Nanobody design against a GH32 C-terminal domain-containing protein

The target is a GH32 C-terminal domain-containing protein from Streptomyces.

Target sequence: MGAQRRPADRAVPARGRGPRFRAGGRSRGPPRGAALVTIDSATSVSDANAALASVKGDLLHIKLTMEAGSAGTLGLDVLRSPGDEERTRLFYDTAAKELGVDRTRSGNVSSTVPDLGIRKGQLALVDGKLSLDVFVDRSIIEAYANTHRSITTRAYPSRTDSLGLQLFGEGSTVTSLSVWKMGGMAV

Starting nanobody, numbered sequentially rather than by an antibody scheme: QVQLVESGGGSVQAGGSLRLSCAASGQTSLLKIMGWFRQAPGKEREGVAALKTGDGTTYYADSVKGRFTVSLDNAKNTVYLQMNSLKPEDTALYYCAATKISFSGGLLSGVYQYWGQGTQVTVSA

Predicted complex (target, then binder):
Amino acid sequence: MGAQRRPADRAVPARGRGPRFRAGGRSRGPPRGAALVTIDSATSVSDANAALASVKGDLLHIKLTMEAGSAGTLGLDVLRSPGDEERTRLFYDTAAKELGVDRTRSGNVSSTVPDLGIRKGQLALVDGKLSLDVFVDRSIIEAYANTHRSITTRAYPSRTDSLGLQLFGEGSTVTSLSVWKMGGMAV
Amino acid sequence: QVQLVESGGGSVQAGGSLRLSCAASGQTSLLKIMGWFRQAPGKEREGVAALKTGDGTTYYADSVKGRFTVSLDNAKNTVYLQMNSLKPEDTALYYCAATKISFSGGLLSGVYQYWGQGTQVTVSA
Repeated sequence: MGAQRRPADRAVPARGRGPRFRAGGRSRGPPRGAALVTIDSATSVSDANAALASVKGDLLHIKLTMEAGSAGTLGLDVLRSPGDEERTRLFYDTAAKELGVDRTRSGNVSSTVPDLGIRKGQLALVDGKLSLDVFVDRSIIEAYANTHRSITTRAYPSRTDSLGLQLFGEGSTVTSLSVWKMGGMAV
Repeated sequence: QVQLVESGGGSVQAGGSLRLSCAASGQTSLLKIMGWFRQAPGKEREGVAALKTGDGTTYYADSVKGRFTVSLDNAKNTVYLQMNSLKPEDTALYYCAATKISFSGGLLSGVYQYWGQGTQVTVSA
């Protein structure tokens, strides 16, 4: 097994260029073609998840804005199995004012040390909104939150069906969502 | 908040025609896709036809291509399903559906937010 060392929680300067993942990207470049799903008006988490149920992949670009509302936690699960056996959770804790990634259920790495699988840092919301710009590139996950914070991490699902997306955050509202496939097409 | 009301169902002999209507009310300016689904007794609901409200692009199930036409009257916020050359296997409860969520594909298998009560279509041999 390769080393699991990652530059997690390393801030990417917002001024290092806005489409840094897209501009500094590998051979994939920016999203091509129409988004798989687009939401451009206030939508419940439940309705957004119903739309996301048919979206699968490990090469995705997701742009998401949520109003936190009364939610205690909110965010996005990527690389999620249909039965929720596996997921990598990008979360915001409203009381702690913390953005994080929870890998405790990301794969079959024995999961015997769950505290080592959570990384988090301070982030204040602006106008009660969380904006995530997320790139899933196979095992590499990069997330940019509110232009102030970034998370880079890795996940190694053990299941072949850990390809799903799910939003969470009871009491929150989705104000925008776009999902694109990046690069190669799988029919 | 969007409400959908279907009309135009009924009984017809094979080879006949029917036109279904679905009047939308409420926040209809936010709708991105409108479509028709059907459910025969003992079967799962299936997509029949759909239309993107922005550019008028239409999609049809293979079983109805060439026989059914979906159209939209923006002034009346009404979507129609013209059903020609009807067959007994078209017998089903037909539902109008709509959503504010845009899909790039899979409109006949996508999950829709708003549904009508359904209108019965019966095609006798």

All structures and binding changes here are computed predictions, not laboratory measurements.

Variant 1 makes two edits in the binder's CDR3, I101L and S102V. In the starting design, which serves as the first parent, I101 rests against target I39 and A51, and S102 shares a backbone hydrogen bond with target T38. Predicted affinity decreases sharply, and no reliable complex is modelled. Leucine branches differently from isoleucine and may fit this hydrophobic patch poorly, but either edit could be responsible.

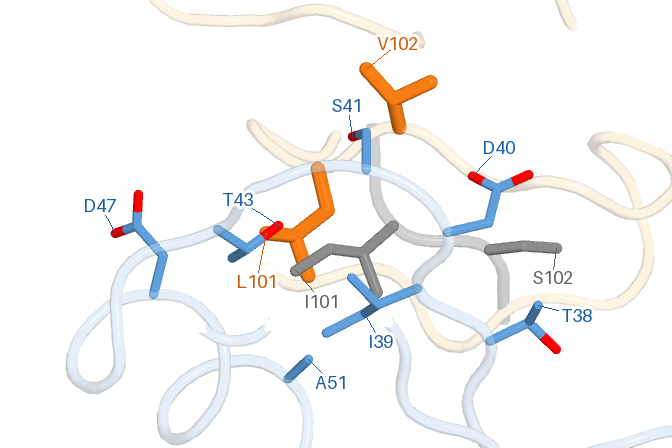
I101L and S102V beside target T38, I39 and A51, with old side chains in gray, new ones in orange and target residues in blue. Throughout, dashed lines are the polar contacts of just the one model drawn; the text counts only contacts that most of the models share.

Variant 2 is S104P. This CDR3 serine touches target A34 and hydrogen bonds to the backbone of target A35, while its own backbone pairs with target L36. The edit is predicted to be very damaging, leaving the binder's placement uncertain. Proline has no amide hydrogen and restricts the backbone, so it probably disrupts the pairing with the target strand.

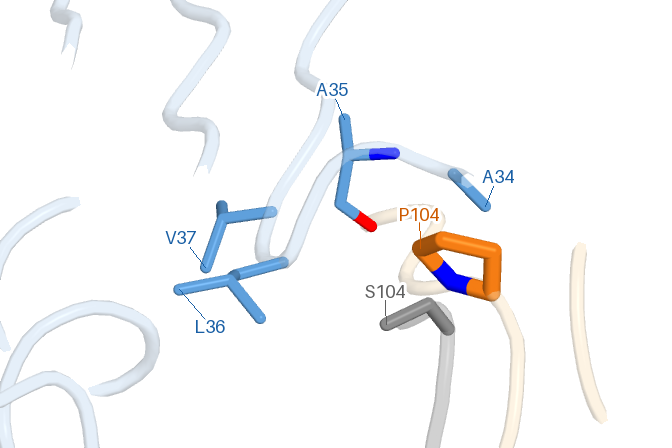
S104P alongside target A34, A35, L36 and V37.

Variant 3, Q113R, replaces a CDR3 glutamine that lies against target D47 and hydrogen bonds to it. The calculation strongly disfavors the edit and yields no dependable pose. Arginine could in principle form a salt bridge with aspartate, but it may be too long for the spacing here.

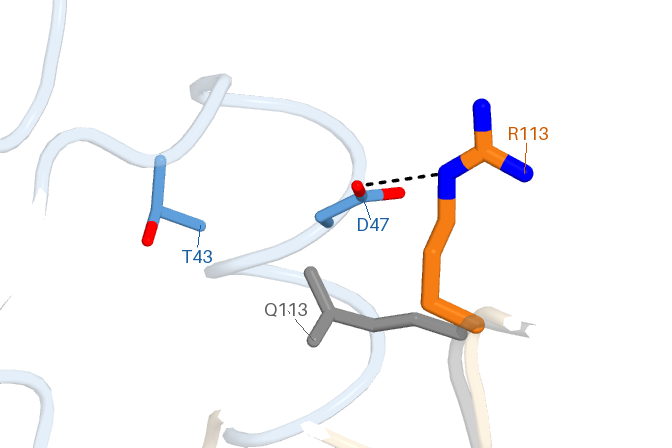
Q113R near target T43 and D47.

Variant 4 combines I101M and S102D, changing the residue that contacts target I39 and A51 and the one paired with target T38. It is predicted to bind far worse than the parent, with no settled binding mode. A flexible methionine and a charge beside a largely nonpolar surface are both plausible costs.

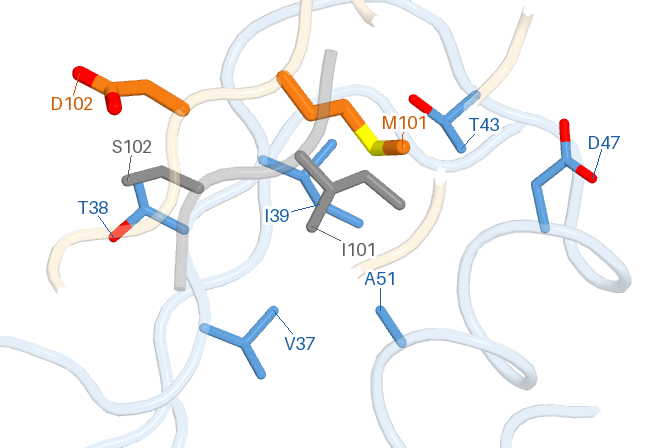
I101M and S102D with target V37, T38, I39 and A51.

Variant 5 is L108R, at a CDR3 leucine with no consistent target contact. Predicted affinity increases, and this variant becomes the parent. R108 hydrogen bonds to target S54 and to the backbone of target A50 and A51. Elsewhere, binder K100 gains a hydrogen bond to the backbone of target A42, I101 reaches target D47, and V111 meets target A51. Binder F103 loosens from target V37, and S104 loses target A34 and A35. The gain likely comes from arginine donating hydrogen bonds to carbonyls exposed near the end of the target helix, which a leucine side chain cannot do.

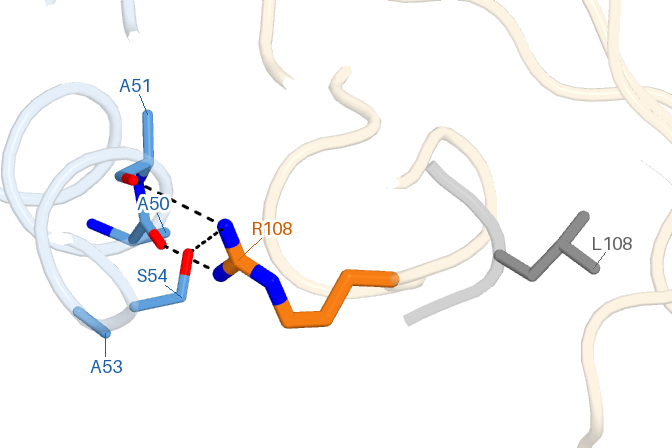
L108R with target A50, A51, A53 and S54, the old binder superimposed on the new pose.

Variant 6 pairs I101L with R108T. In the parent, I101 contacts target I39, D47 and A51, and R108 bonds to target A50, A51 and S54. Predicted affinity is much lower, and the complex cannot be modelled reliably. Threonine is probably too short to replace arginine's bonds, and I101L, shared with variant 1, may also contribute.

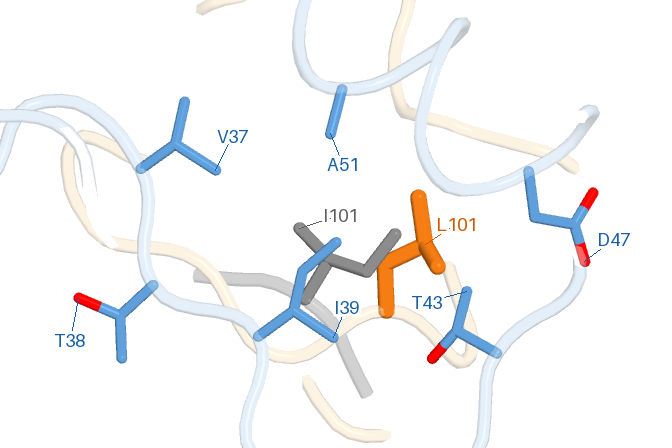
I101L among target I39, T43, D47 and A51.

Variant 7, K32W, changes the CDR1 lysine that forms a salt bridge with target D40. The edit is strongly disfavored by the calculation, and no clear pose emerges. It seems that in this parent tryptophan gives up the charge pair without finding compensating contacts.

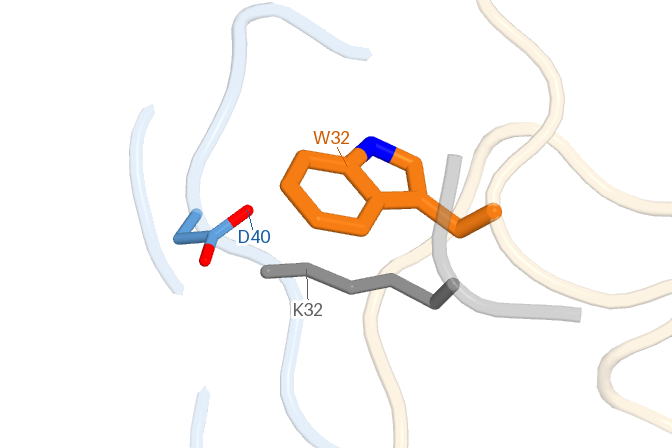
K32W next to target D40.

Variant 8 combines K32W with S102Y, replacing both the lysine paired with target D40 and the serine whose backbone bonds to target T38. It is predicted to bind better, and both edits are carried forward. The binder shifts so that W32 lies against target R28, P30 and P31, while Y102 keeps the backbone bond and packs against target P31 and T38. Binder L30 gains a backbone hydrogen bond to target R28, K100 loses its bond to target A42, and I101 leaves target A51. Comparison with variant 7 shows that S102Y makes the difference when W32 is present, perhaps by supporting a pose in which both aromatic rings meet target prolines. S102Y is not tested with K32 retained.

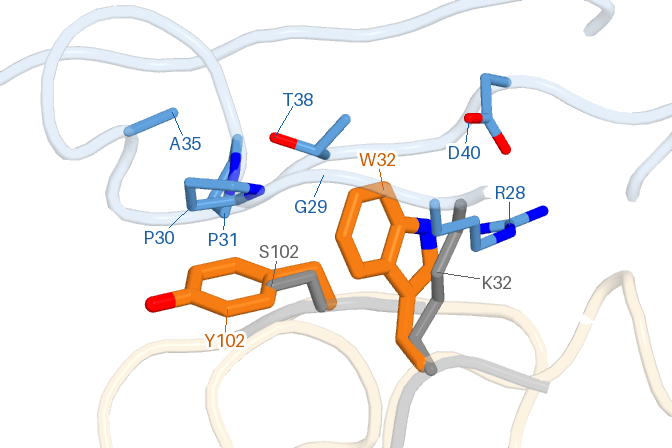
S102Y and K32W with target R28, P30, P31, T38 and D40, the old binder superimposed on the new pose.

Variant 9 makes Y102L and S104N. Y102 contacts target P31 and T38, and S104 touches target L36 and pairs with its backbone. Predicted affinity decreases steeply. In a shifted pose, L102 holds on to target T38 but not P31, and N104 only grazes target L36. Binder L30 and W32 lose target R28, and W32 also loses target P31, although K100 regains target A42. Losing the aromatic ring, the backbone bond at 104, or both could explain the drop.

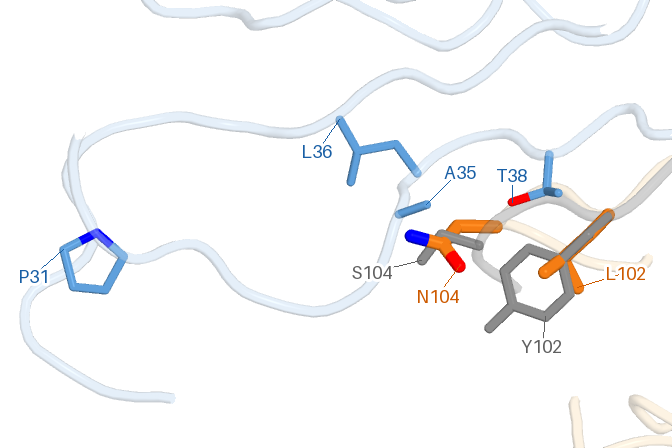
Y102L and S104N facing target P31, A35, L36 and T38.

Variant 10 is F103L, at a CDR3 phenylalanine that only brushes target L36 and V37. The edit is predicted to be highly damaging, with no trustworthy pose. Such light contacts do not explain the result; the ring may instead help hold CDR3 in shape.

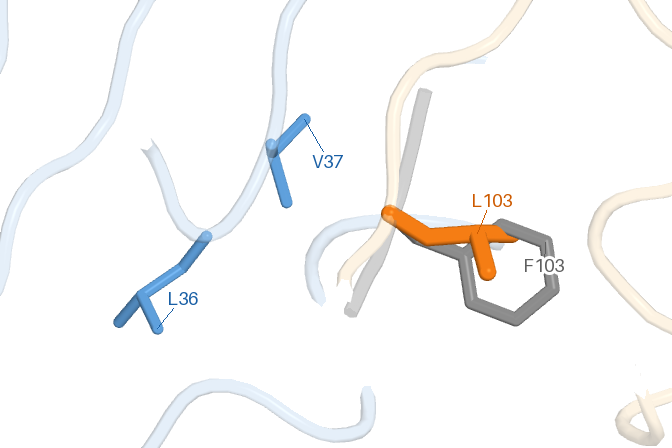
F103L near target L36 and V37, the variant overlaid on the parent's pose.

Variant 11 introduces Y102T and Q113Y, where the parent's tyrosine sits against target P31 and T38 and its glutamine hydrogen bonds to target D47. Predicted affinity is far lower, and the binding mode is unresolved. Threonine offers less packing surface at 102, and tyrosine may be too bulky at 113, but their effects cannot be separated.

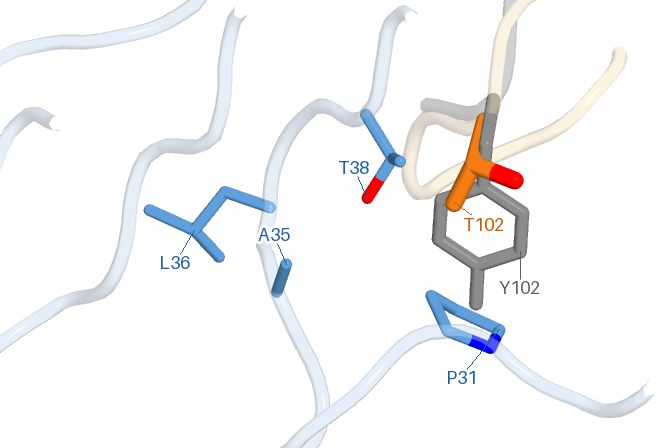
Y102T with target P31, L36 and T38, the variant overlaid on the parent's pose.

Variant 12, Y102F, removes just the hydroxyl from the ring that contacts target P31 and T38. The calculation favors the edit, and it joins the parent. The pose shifts, with F102 lying along target L36, V37 and T38 and keeping the backbone bond. Binder W32 leaves target R28 and P31 to pack against target T38 and hydrogen bond to target D40, and L30 loses its bond to target R28. Without a hydroxyl to satisfy, the ring can probably settle more closely onto this mostly nonpolar strand.

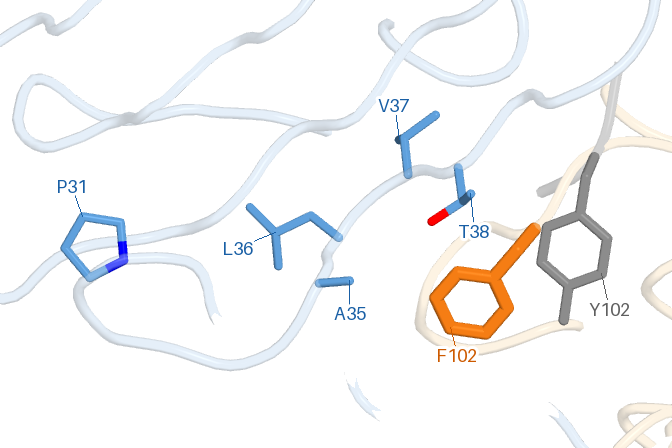
Y102F beside target P31, L36, V37 and T38.

Variant 13 carries S29D and F103D. S29 in CDR1 pairs with the backbone of target R20, and F103 lightly touches target L36 and V37. The variant is predicted to bind much worse and has no reliable placement. As in variant 10, removing the ring at 103 may unsettle the loop, though S29D could share the blame.

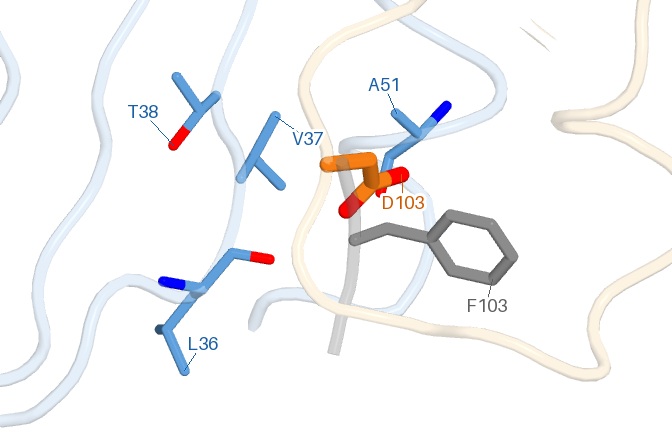
F103D with target L36, V37, T38 and A51, the variant overlaid on the parent's pose.

Variant 14 makes S104V and G110A in CDR3. S104 shares a backbone hydrogen bond with target L36, and G110 makes marginal contact with target A50. The pair is predicted to be advantageous and is carried forward. V104 keeps the backbone bond and adds packing against target L36, while A110 still only skims target A50. Valine suits an extended strand and a leucine neighbor, and alanine may stiffen the loop, so either could contribute.

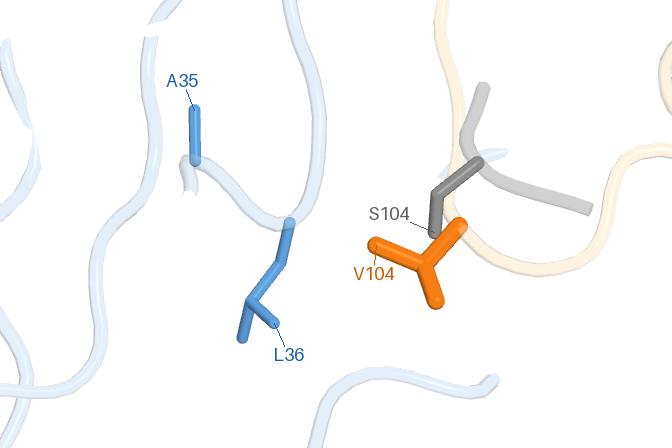
S104V next to target A35 and L36.

Variant 15 combines G26S and V111Y. G26 in CDR1 just reaches target P19, and V111 in CDR3 rests on target A51. Predicted affinity decreases greatly, and the pose becomes uncertain. Tyrosine may be too large for the space against the helix, or position 26 may need glycine's backbone freedom.

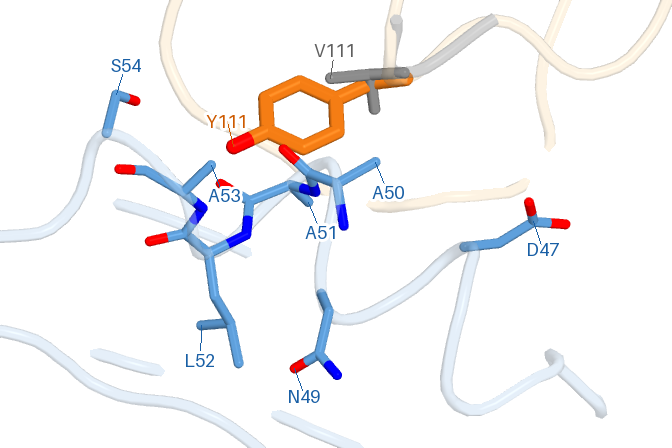
V111Y near target D47, A50, A51 and S54, the variant overlaid on the parent's pose.

Variant 16 makes L31T and D55T. L31 in CDR1 packs against target F21 and makes a backbone hydrogen bond to target R22, whereas D55 in CDR2 has no persistent target contact. The calculation strongly disfavors the pair. The binder shifts, and neither threonine holds a target contact. Binder W32 also loses target T38 and D40, and I101 loses target T43. A smaller, more polar residue at 31 probably weakens the grip on target F21, although an indirect effect of D55T is possible.

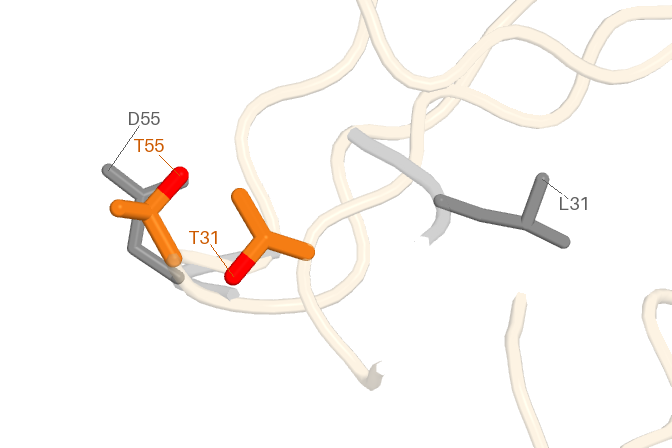
L31T and D55T, the old binder superimposed on the new pose, with no target residue near enough to draw.

Variant 17 pairs S29D with I101N. S29 bonds to the backbone of target R20, and I101 nestles among target I39, T43, D47 and A51. Predicted affinity is much lower, with no convincing complex. Burying a polar amide between the target's strand and helix is likely costly, but S29D, also present in variant 13, cannot be ruled out.

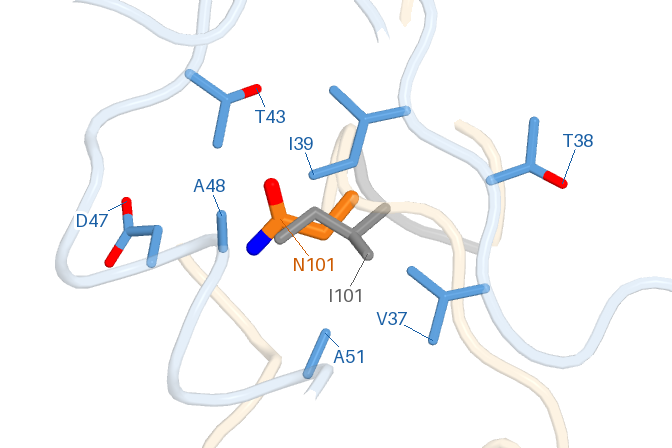
I101N among target I39, T43, D47 and A51, the variant overlaid on the parent's pose.

Variant 18 makes L30I and M34F in CDR1. L30 makes a backbone hydrogen bond to target R22, and M34 touches target F21. The edits are predicted to be tolerated, with essentially no change, and the parent is kept. In a shifted pose, I30 grazes target S41 and F34 has no stable target contact. Binder K100 gains packing against target T43, while Q113 loses its bond to target D47. The gains and losses may offset each other, though the contacts alone do not show why.

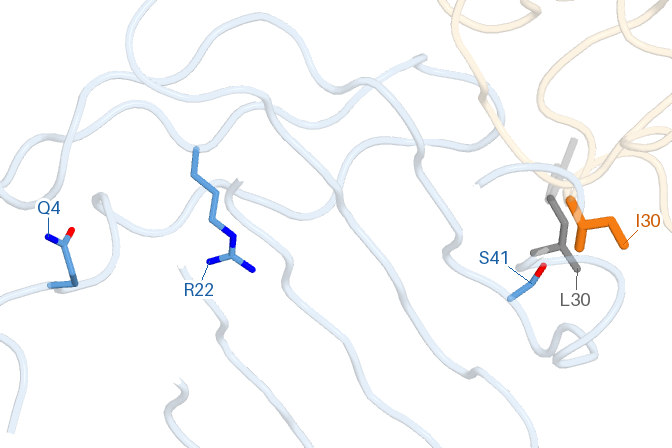
L30I with target Q4, R22 and S41.

The best design overall is variant 14, which carries K32W, S102F, S104V, L108R and G110A. It is predicted to bind far better than the starting nanobody, and its interface is modelled with confidence.

Final sequence: QVQLVESGGGSVQAGGSLRLSCAASGQTSLLWIMGWFRQAPGKEREGVAALKTGDGTTYYADSVKGRFTVSLDNAKNTVYLQMNSLKPEDTALYYCAATKIFFVGGLRSAVYQYWGQGTQVTVSA

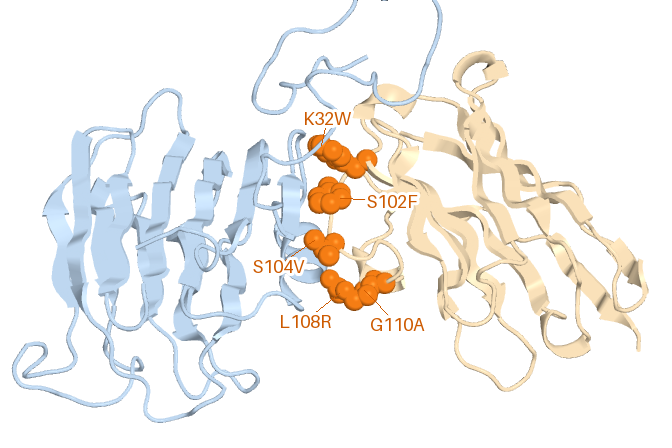
The whole final complex, with the target in pale blue, the binder in pale orange and side chains that differ from the start as orange spheres.

Against this target, the predictions favor a CDR3 that pairs with the target strand from L36 to I39 and covers it with nonpolar side chains. Binder positions 102 and 104 supply the backbone hydrogen bonds. An aromatic ring suits 102, with phenylalanine preferred over tyrosine, and valine at 104 is favored together with alanine at 110. Binder I101 fits between the strand and the helix, and the compact V111 rests on target A51. Around this packing, the calculation favors a long hydrogen bond donor, arginine, at 108 to reach target A50, A51 and S54, and glutamine over arginine at 113 opposite target D47.

A second patch in the final model surrounds target F21 with binder A24, T28, L31, M34, T53, L72 and V79, while the CDR1 backbone bonds to target R20 and R22. The predictions support keeping a hydrophobic leucine at 31, whereas positions 30 and 34 tolerate at least one pair of hydrophobic replacements. Tryptophan at 32 contacts target R22, T38 and D40, but appears in favored designs only alongside an aromatic residue at 102.

The clearest edits to avoid, each disfavored on its own, are S104P, Q113R, F103L, and K32W while 102 is still serine. F103 is thus worth keeping despite its slight target contact. With less certainty, because the edits come in pairs, the predictions also argue against replacing I101, using a nonaromatic residue at 102, shortening R108, enlarging V111, or placing aspartate at 29 or threonine at 31.